Mutating an antibody Fv against a DUF4180 protein

The target is a DUF4180 domain-containing protein from Prevotellaceae: MVAEVSANDMLLTAPEDANDLLGNAYYQGFDGMIISADKISPRFFDLKTRLAGEILQKFSTFRMRLAIVGNFSTFTSESLKSFVYESNRGSLIHFSPTTADAVAWFENQFCHR

The starting Fv, with its heavy chain (HC) and light chain (LC) each numbered sequentially: VH: QVQLVQSGAELKKPGASVKLSCKASGYLFTLYALSWVKQATGQGLEWIGEIDPGDDEIYYNEKFKGRATLTADKSTSTAYMELRSLRSEDSAVYFCARKSLTGDFDIWGTGTTVTVSS VL: DIQMTQSPSSLSASVGDRVTITCKASDHIDKYLAWYQQKPGQAPRLLISGASNLQTGVPSRFSGSGTGKDYTLTISSLQPEDFATYYCQQYYDYPFTFGGGTKVEIK

Predicted structure:
């Protein structure tokens, strides 16, 4: 069961924001989330802030998977490109070009369990 | 296996320079910053500085600024620390350590012993 | 620079004992605090990050707590493999700094 998260305001602006998001999804029985990149704080994509690391640590603790939907070909930082590459080879977080691709990724994750 | 393999022991005279290496394997070298940490015999740990090979950013502890130089070679996944104008108090084990995405040091190198003696 | 004051500097304990080590920062470090274990001739090993987050593969008898300036590492039932030196480290702000260490010895 995967939740597609939408909001008027920016999401994941601090590690504490993940607590509420994860708690609500966990209580409702979701195993994963889909969030559009344009709804995620730019600080998440600045690895030096430690925000991405702290948030993903919380996702791992909740056993909650994350798909981020957006255009990642525009990333210029080698650290950030490496983060996308390594993430997409794993099972915790996926950088997906479309919502359909994110859904397909989750289906592969749950079918091969 | 994620690991950091450091160069072998060094014996130097006062005033010389030393260049230590730290070869990373098992992970994407450009994803994580690397720090260098000094431990003199029977003493605690002291942070020297940090290099981010993905963004070419370098931070130094002011105590070592001007004597330590951090570099990295992305093609060989190897970080280097050069320490110049060696003194007897520079005798120590020097570790490299990987900075995780949460900022702690999750992977440590094997350490390199540097001995500075007349 | 943020100074880390760790106590005690050493302690003697028996297998099965509860051991508590404290670390005090000279300024607020907002739980950006790690604990490392080091045995003679070895590199430090990360036990706990973020003041309380137990690392994968670290036994559950290890726990960390604290906020602001005051942090604690607890070993609930000391085992033979736990005799080592323990260091706290703040990674809130540059330069990163370590406590002076606590040597845990066999009684």
């Amino acid at each position: 069961m995967v939740a597609e998260v939408s909001a008027n305001d920016m999401l994941l602006t601090a590690p504490e924001d993940a607590n509420d998001l994860l708690g609500n999804a966990y209580y409702q029985g979701f195993d994963g989330m889909i969030i559009s990149a344009d709804k995620i704080s730019p600080r998440f994509f600045d690895l030096k802030t430690r925000l991405a690391g702290e948030i993903l640590q919380k996702f791992s603790t909740f056993r909650m998977r994350l798909a981020i939907v957006g255009n990642f070909s525009t990333f210029t930082s080698e650290s950030l490109k490496s983060f996308v590459y390594e993430s997409n080879r794993g099972s915790l977080i996926h950088f997906s070009p479309t919502t359909a691709d994110a859904v397909a990724w989750f289906e592969n994750q749950f079918c091969h369990r | 296996q994620v690991q950091l393999v450091q160069s072998g022991a060094e014996l130097k005279k006062p005033g010389a320079s030393v260049k230590l290496s730290c070869k990373a394997s098992g992970y994407l070298f450009t994803l994580y910053a690397l720090s260098w940490v000094k431990q003199a015999t029977g003493q605690g740990l002291e942070w020297i500085g940090e290099i981010d090979p993905g963004d070419d950013e370098i931070y130094y502890n002011e105590k070592f600024k001007g004597r330590a130089t951090l570099t990295a070679d992305k093609s060989t996944s190897t970080a280097y620390m050069e320490l110049r104008s060696l003194r007897s108090e520079d005798s120590a084990v020097y570790f490299c350590a990987r900075k995780s995405l949460t900022g702690d040091f999750d992977i440590w190198g094997t350490g390199t012993t540097v001995t500075v003696s007349s | 620079d943020i100074q880390m004051t760790q106590s005690p500097s050493s302690l003697s304990a028996s297998v099965g004992d509860r051991v508590t080590i404290t670390c005090k920062a000279s300024d607020h470090i907002d739980k950006y605090l790690a604990w490392y274990q080091q045995k003679p001739g070895q590199a430090p090993r990360l036990l706990i990050s973020g003041a309380s987050n137990l690392q994968t593969g670290v036994p559950s008898r290890f726990s960390g707590s604290g906020t602001g300036k005051d942090y604690t590492l607890t070993i609930s039932s000391l085992q033979p493999e736990d005799f080592a030196t323990y260091y706290c480290q703040q990674y809130y702000d540059y330069p990163f700094t370590f406590g002076g260490g606590t040597k845990v010895e066999i009684k």

Every structure and binding effect described here is predicted by computer rather than measured.

Step 1 makes four HC mutations: L to F at position 28, T to Y at 30, D to S at 55 and Y to Q at 59. Computed binding drops sharply. In the parent sequence, the best design so far, HC T30 hydrogen-bonds to target S79 and S82, and HC D55 forms a salt bridge with target K48. Disrupting these could be costly, but the variant has no reliable pose to inspect.

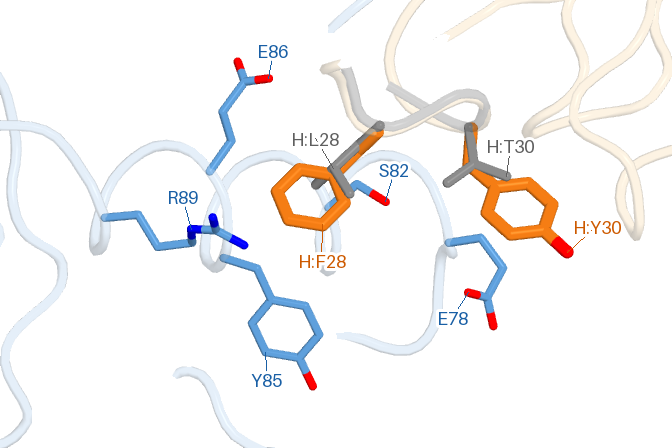
HC L to F at 28 and T to Y at 30 (old side chains gray, new orange), with target E78, S82, Y85 and E86 (blue). Only one of the repeated predictions is pictured each time, with dashes for its possible hydrogen bonds; the description keeps to bonds found in a majority of the models.

Step 2 combines HC L to H at position 31, D to Q at 52 and D to E at 55 with LC Y to K at 91. It comes out far behind in the prediction, with no trustworthy placement. HC L31 normally rests against target S82, F83 and E86, while the LC Y91 backbone bonds to target R50, which might repel an incoming lysine.

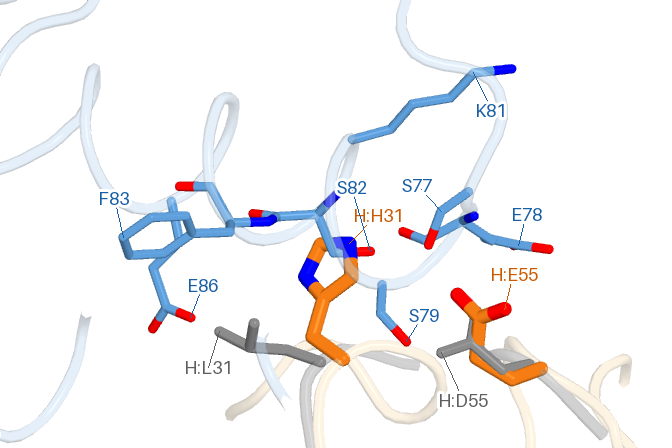
HC L to H at 31 and D to E at 55, overlaid on the parent pose near target S77, S79 and F83.

Step 3 changes only HC L to T at position 31, is predicted to be neutral, and is not kept. Threonine still touches target F83 and hydrogen-bonds to E86, as the HC L28 backbone now does too. These bonds may offset the lost packing against target S82 and E86.

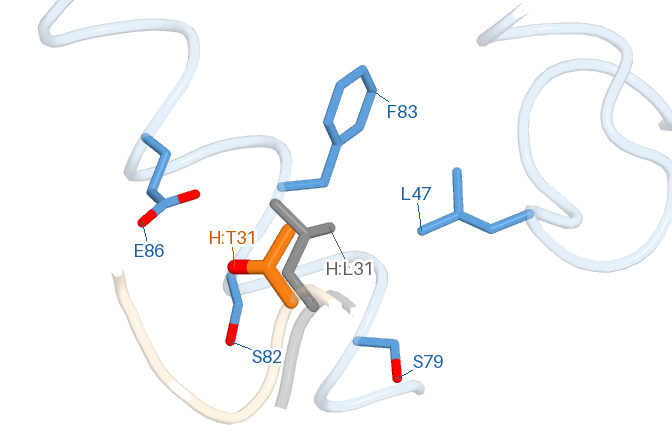
HC L to T at 31 beside target S82, F83 and E86.

In step 4, HC T to S at position 30 and L to K at 31 send computed binding far down. The new contacts are uncertain, but serine loses a methyl group near target E78, and lysine brings a charge toward the nonpolar ring of target F83.

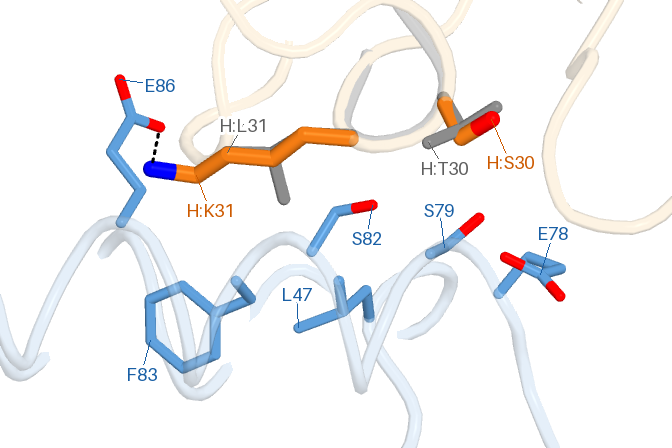
HC T to S at 30 and L to K at 31, with target E78, S82 and F83.

Step 5, HC G to R at position 54, is predicted to be strongly deleterious. This CDR-H2 glycine only grazes target E78 and S79. No dependable pose emerges for arginine, which may lack room or distort the loop.

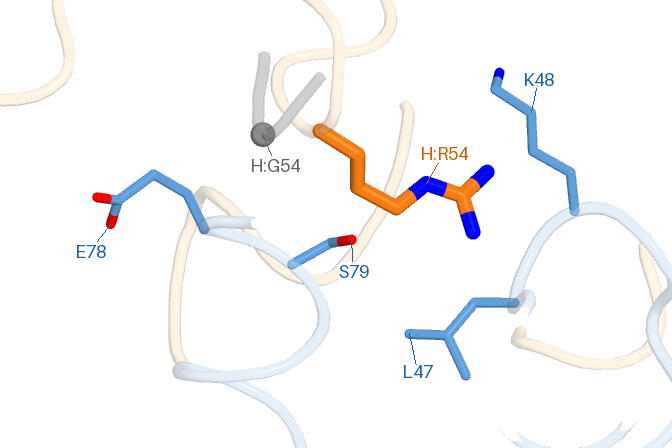
HC G to R at 54 near target K48, E78 and S79.

Step 6 brings HC L to Q at position 28 and T to W at 102, plus LC N to Q at 53 and Y to T at 91. The prediction puts it far behind and leaves its placement unresolved. HC T102 lies against target G53 and E54, where tryptophan may be too bulky, though any of the four could contribute.

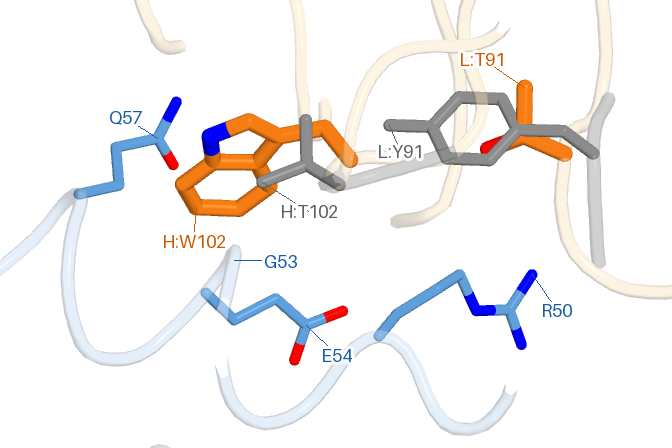
HC T to W at 102 and LC Y to T at 91, overlaid on the parent pose near target R50, G53 and E54.

Step 7 pairs HC L to F at position 28 and Y to E at 59 with LC Y to G at 32 and Y to Q at 91. Computed binding falls steeply. Although the new pose is unreliable, glycine cannot replace the side chain of LC Y32, which lies against target R50 and E54 and hydrogen-bonds to the latter.

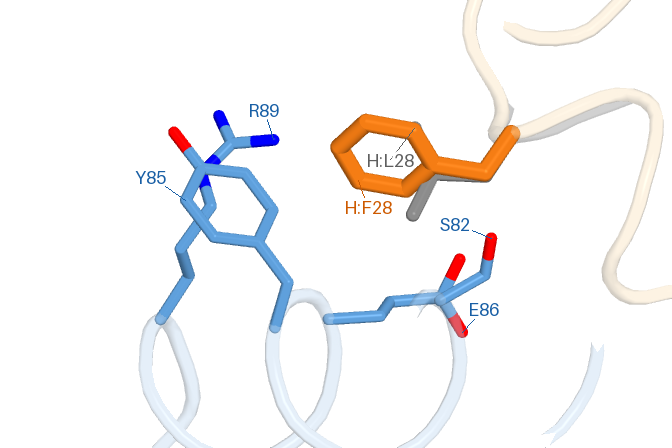
HC L to F at 28 beside target S82, Y85 and E86.

Step 8, HC L to V at position 31, is predicted to be beneficial and enters the parent sequence. Valine preserves the packing against target S82, F83 and E86. The HC L28 backbone gains a hydrogen bond to target E86, and HC D55 gains one to the backbone of target E78, while HC E57 loses its packing against target K48. A shorter side chain may let CDR-H1 settle closer. Similarly shaped threonine is only neutral, so staying nonpolar seems to matter too.

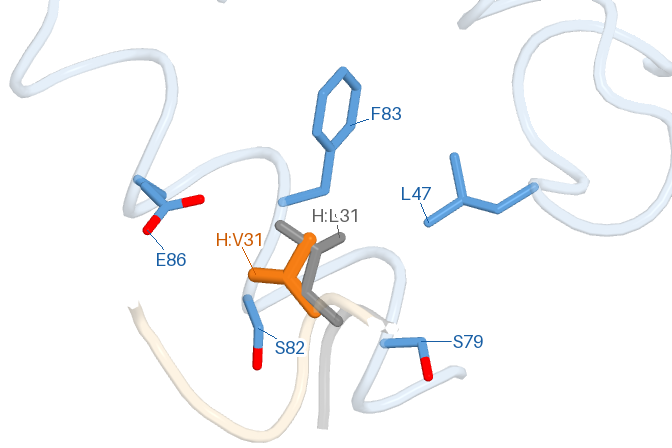
HC L to V at 31 beside target S82, F83 and E86.

Step 9 mutates HC V to L at position 31, D to G at 56, K to L at 99 and F to L at 105. It comes out far behind in the prediction, lacking a convincing pose. Restoring leucine seems insufficient to explain this. The other residues make no lasting target contact, so altered loop support is a possibility.

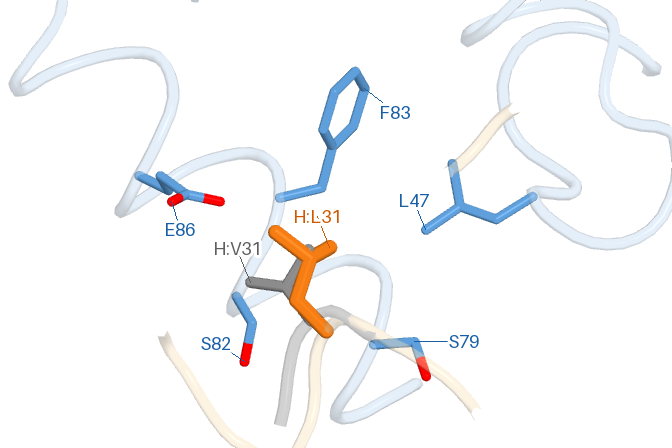
HC V to L at 31 with target S82, F83 and E86.

For step 10, HC L to E at position 101 and T to Q at 102 are predicted to be strongly deleterious. These CDR-H3 residues normally cover target F83, G53 and E54. The variant cannot be placed reliably, but burying a carboxylate against phenylalanine would probably be costly.

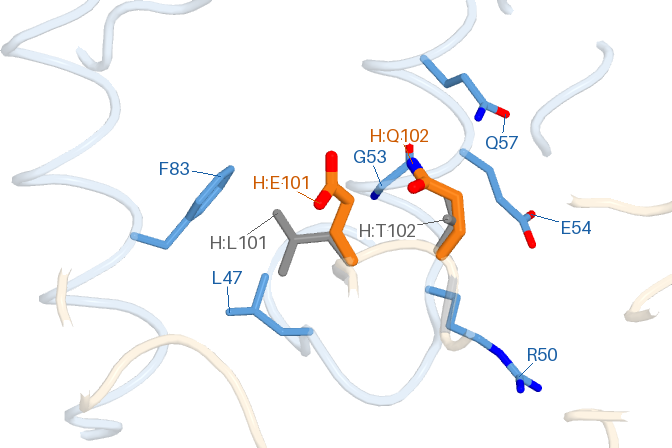
HC L to E at 101 and T to Q at 102, overlaid on the parent pose near target G53, E54 and F83.

Step 11 changes HC L to I at position 34 and LC F to Y at 96. Computed binding goes up, and both join the parent sequence. Neither position contacts the target consistently before or after this step, so direct contacts do not explain the gain.

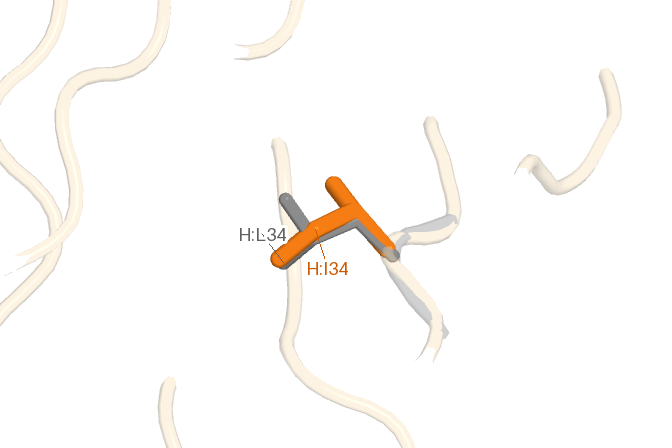
HC L to I at 34, with no target residue close enough to draw.

Step 12, HC G to S at position 54 and G to K at 103, lowers computed binding greatly and yields no clear pose. HC G54 brushes target E78 and S79, and HC G103 brushes target R50. Added side chains may crowd these spots, and lysine would approach a like charge.

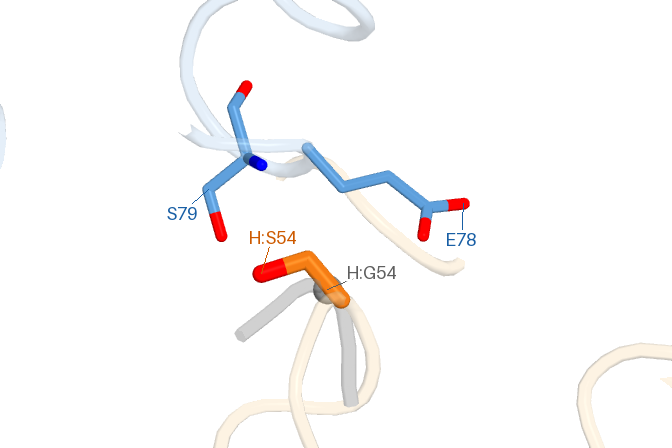
HC G to S at 54, overlaid on the parent pose near target E78 and S79.

With HC V to W at position 31 and LC N to L at 53, step 13 falls far behind in the prediction. Its contacts are uncertain, but tryptophan may overfill the space beside target F83, and leucine's side chain cannot reproduce the hydrogen bond from LC N53 to target Q57.

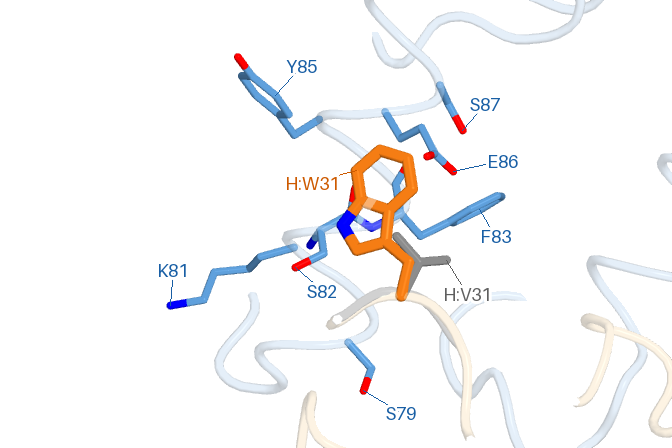
HC V to W at 31, overlaid on the parent pose near target S82, F83 and E86.

Step 14 makes HC E to D at position 57, K to I at 99 and S to A at 100, plus LC Y to H at 94. It comes out ahead in the prediction, and all four enter the parent sequence. HC D57 packs against target K48 and forms a salt bridge with it, as the glutamate also does by this stage. The other three positions have no persistent target contact.

Nearby, HC D52 and D55 gain salt bridges to target K48, and HC T102 reaches target Q57. HC D55 loses its bond to the target E78 backbone, and LC Y32 its packing against target R50. A tighter acidic cluster around the lysine plausibly helps, but no single mutation can be credited.

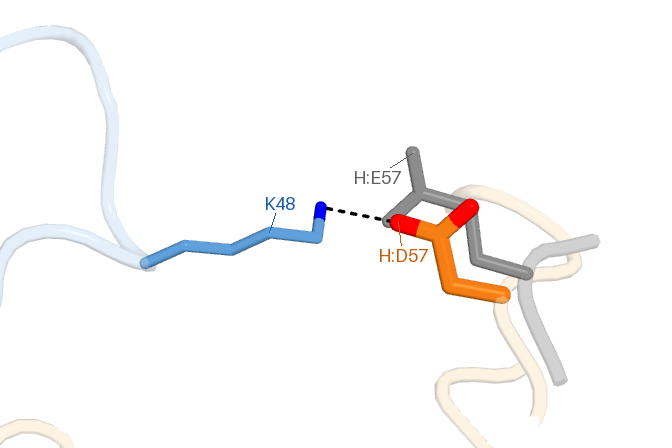
HC E to D at 57 beside target K48.

Step 15 tries HC D to Q at position 57 and G to I at 103, with LC N to T at 53 and Y to Q at 91. The set is predicted to be strongly deleterious and has no settled pose. Glutamine at HC 57 gives up a salt bridge to target K48, while the others may disturb contacts with target R50 and Q57.

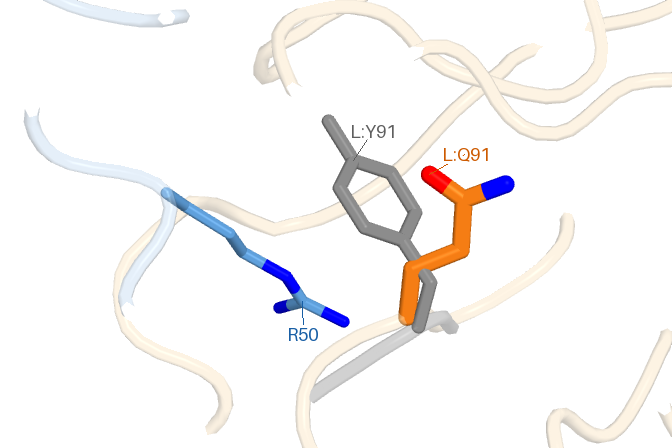
LC Y to Q at 91, overlaid on the parent pose near target R50.

In step 16, HC L to V at position 101 sends computed binding far down. Leucine here spans target L47 and F83. Valine is also nonpolar but may be too short to cover them, though no reliable pose confirms this.

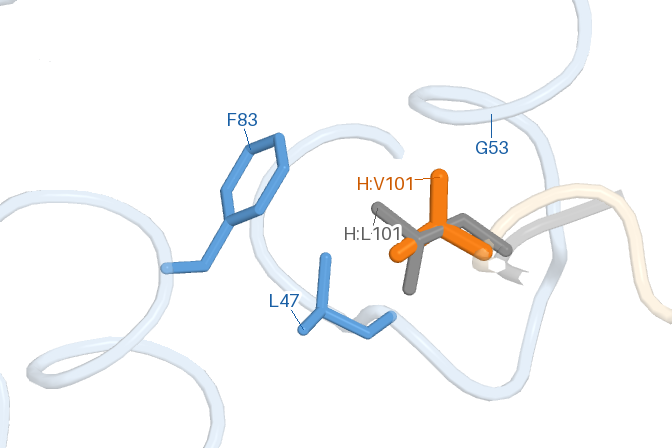
HC L to V at 101 with target L47, G53 and F83.

Step 17, LC Y to W at position 32, leaves computed binding about level and is not kept. Tryptophan loses the hydrogen bond to target E54 but still packs there, and both it and LC Y91 gain packing against target R50. The trade appears roughly even.

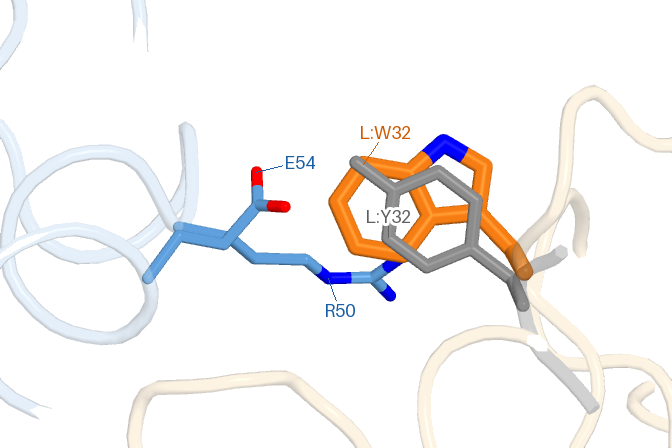
LC Y to W at 32 beside target R50 and E54.

Step 18 changes HC D to Q at position 52 and G to H at 54, and comes out far behind in the prediction. Glutamine touches target K48 but loses the salt bridge, along with the hydrogen bond to target S79. Histidine packs against target E78 and S79 and bonds to the latter. However, HC T30 loses its backbone bond to that serine, and HC V31 loses contact with target E86. The new contacts apparently cannot repay the disturbance.

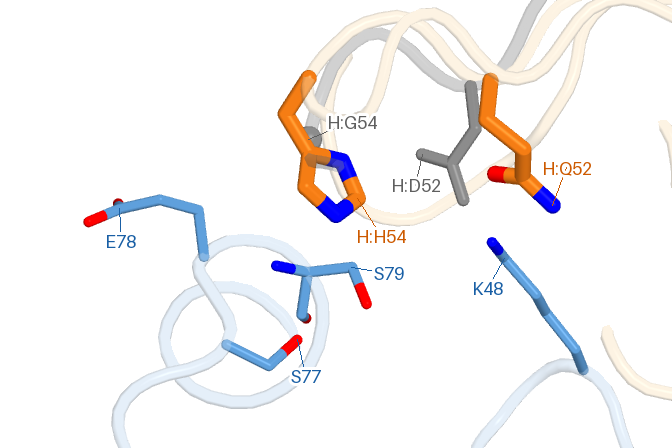
HC D to Q at 52 and G to H at 54, with target K48, E78 and S79.

The best design comes from step 14 and is far ahead of the start in the prediction. It carries HC V31, I34, D57, I99 and A100 with LC H94 and Y96: VH: QVQLVQSGAELKKPGASVKLSCKASGYLFTVYAISWVKQATGQGLEWIGEIDPGDDDIYYNEKFKGRATLTADKSTSTAYMELRSLRSEDSAVYFCARIALTGDFDIWGTGTTVTVSS VL: DIQMTQSPSSLSASVGDRVTITCKASDHIDKYLAWYQQKPGQAPRLLISGASNLQTGVPSRFSGSGTGKDYTLTISSLQPEDFATYYCQQYYDHPYTFGGGTKVEIK

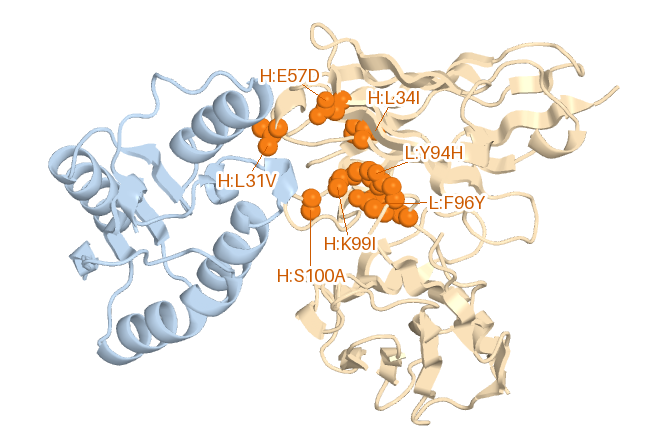
The final complex, with the target pale blue, the binder pale orange and mutated side chains as orange spheres.

Against this target, the predictions favor closely sized nonpolar side chains around target F83: valine at HC 31 and the longer leucine at HC 101. They also favor acidic HC residues at 52, 55 and 57 around target K48. HC L28 and T30 supply packing and hydrogen bonds along the target helix from E78 to E86, and framework HC K74 pairs with target E78.

Around target R50, E54 and Q57, the favored design has compact HC T102, an aromatic ring at LC 32, and hydrogen bonds from LC N53, the LC Y91 backbone and, in the final model, LC Y96.

The predictions argue against replacing HC G54 or shortening HC L101. Less certainly, since these mutations come in combinations, they discourage bulk or charge at HC 31, larger residues at HC 102 and 103, and removing the acids that surround target K48.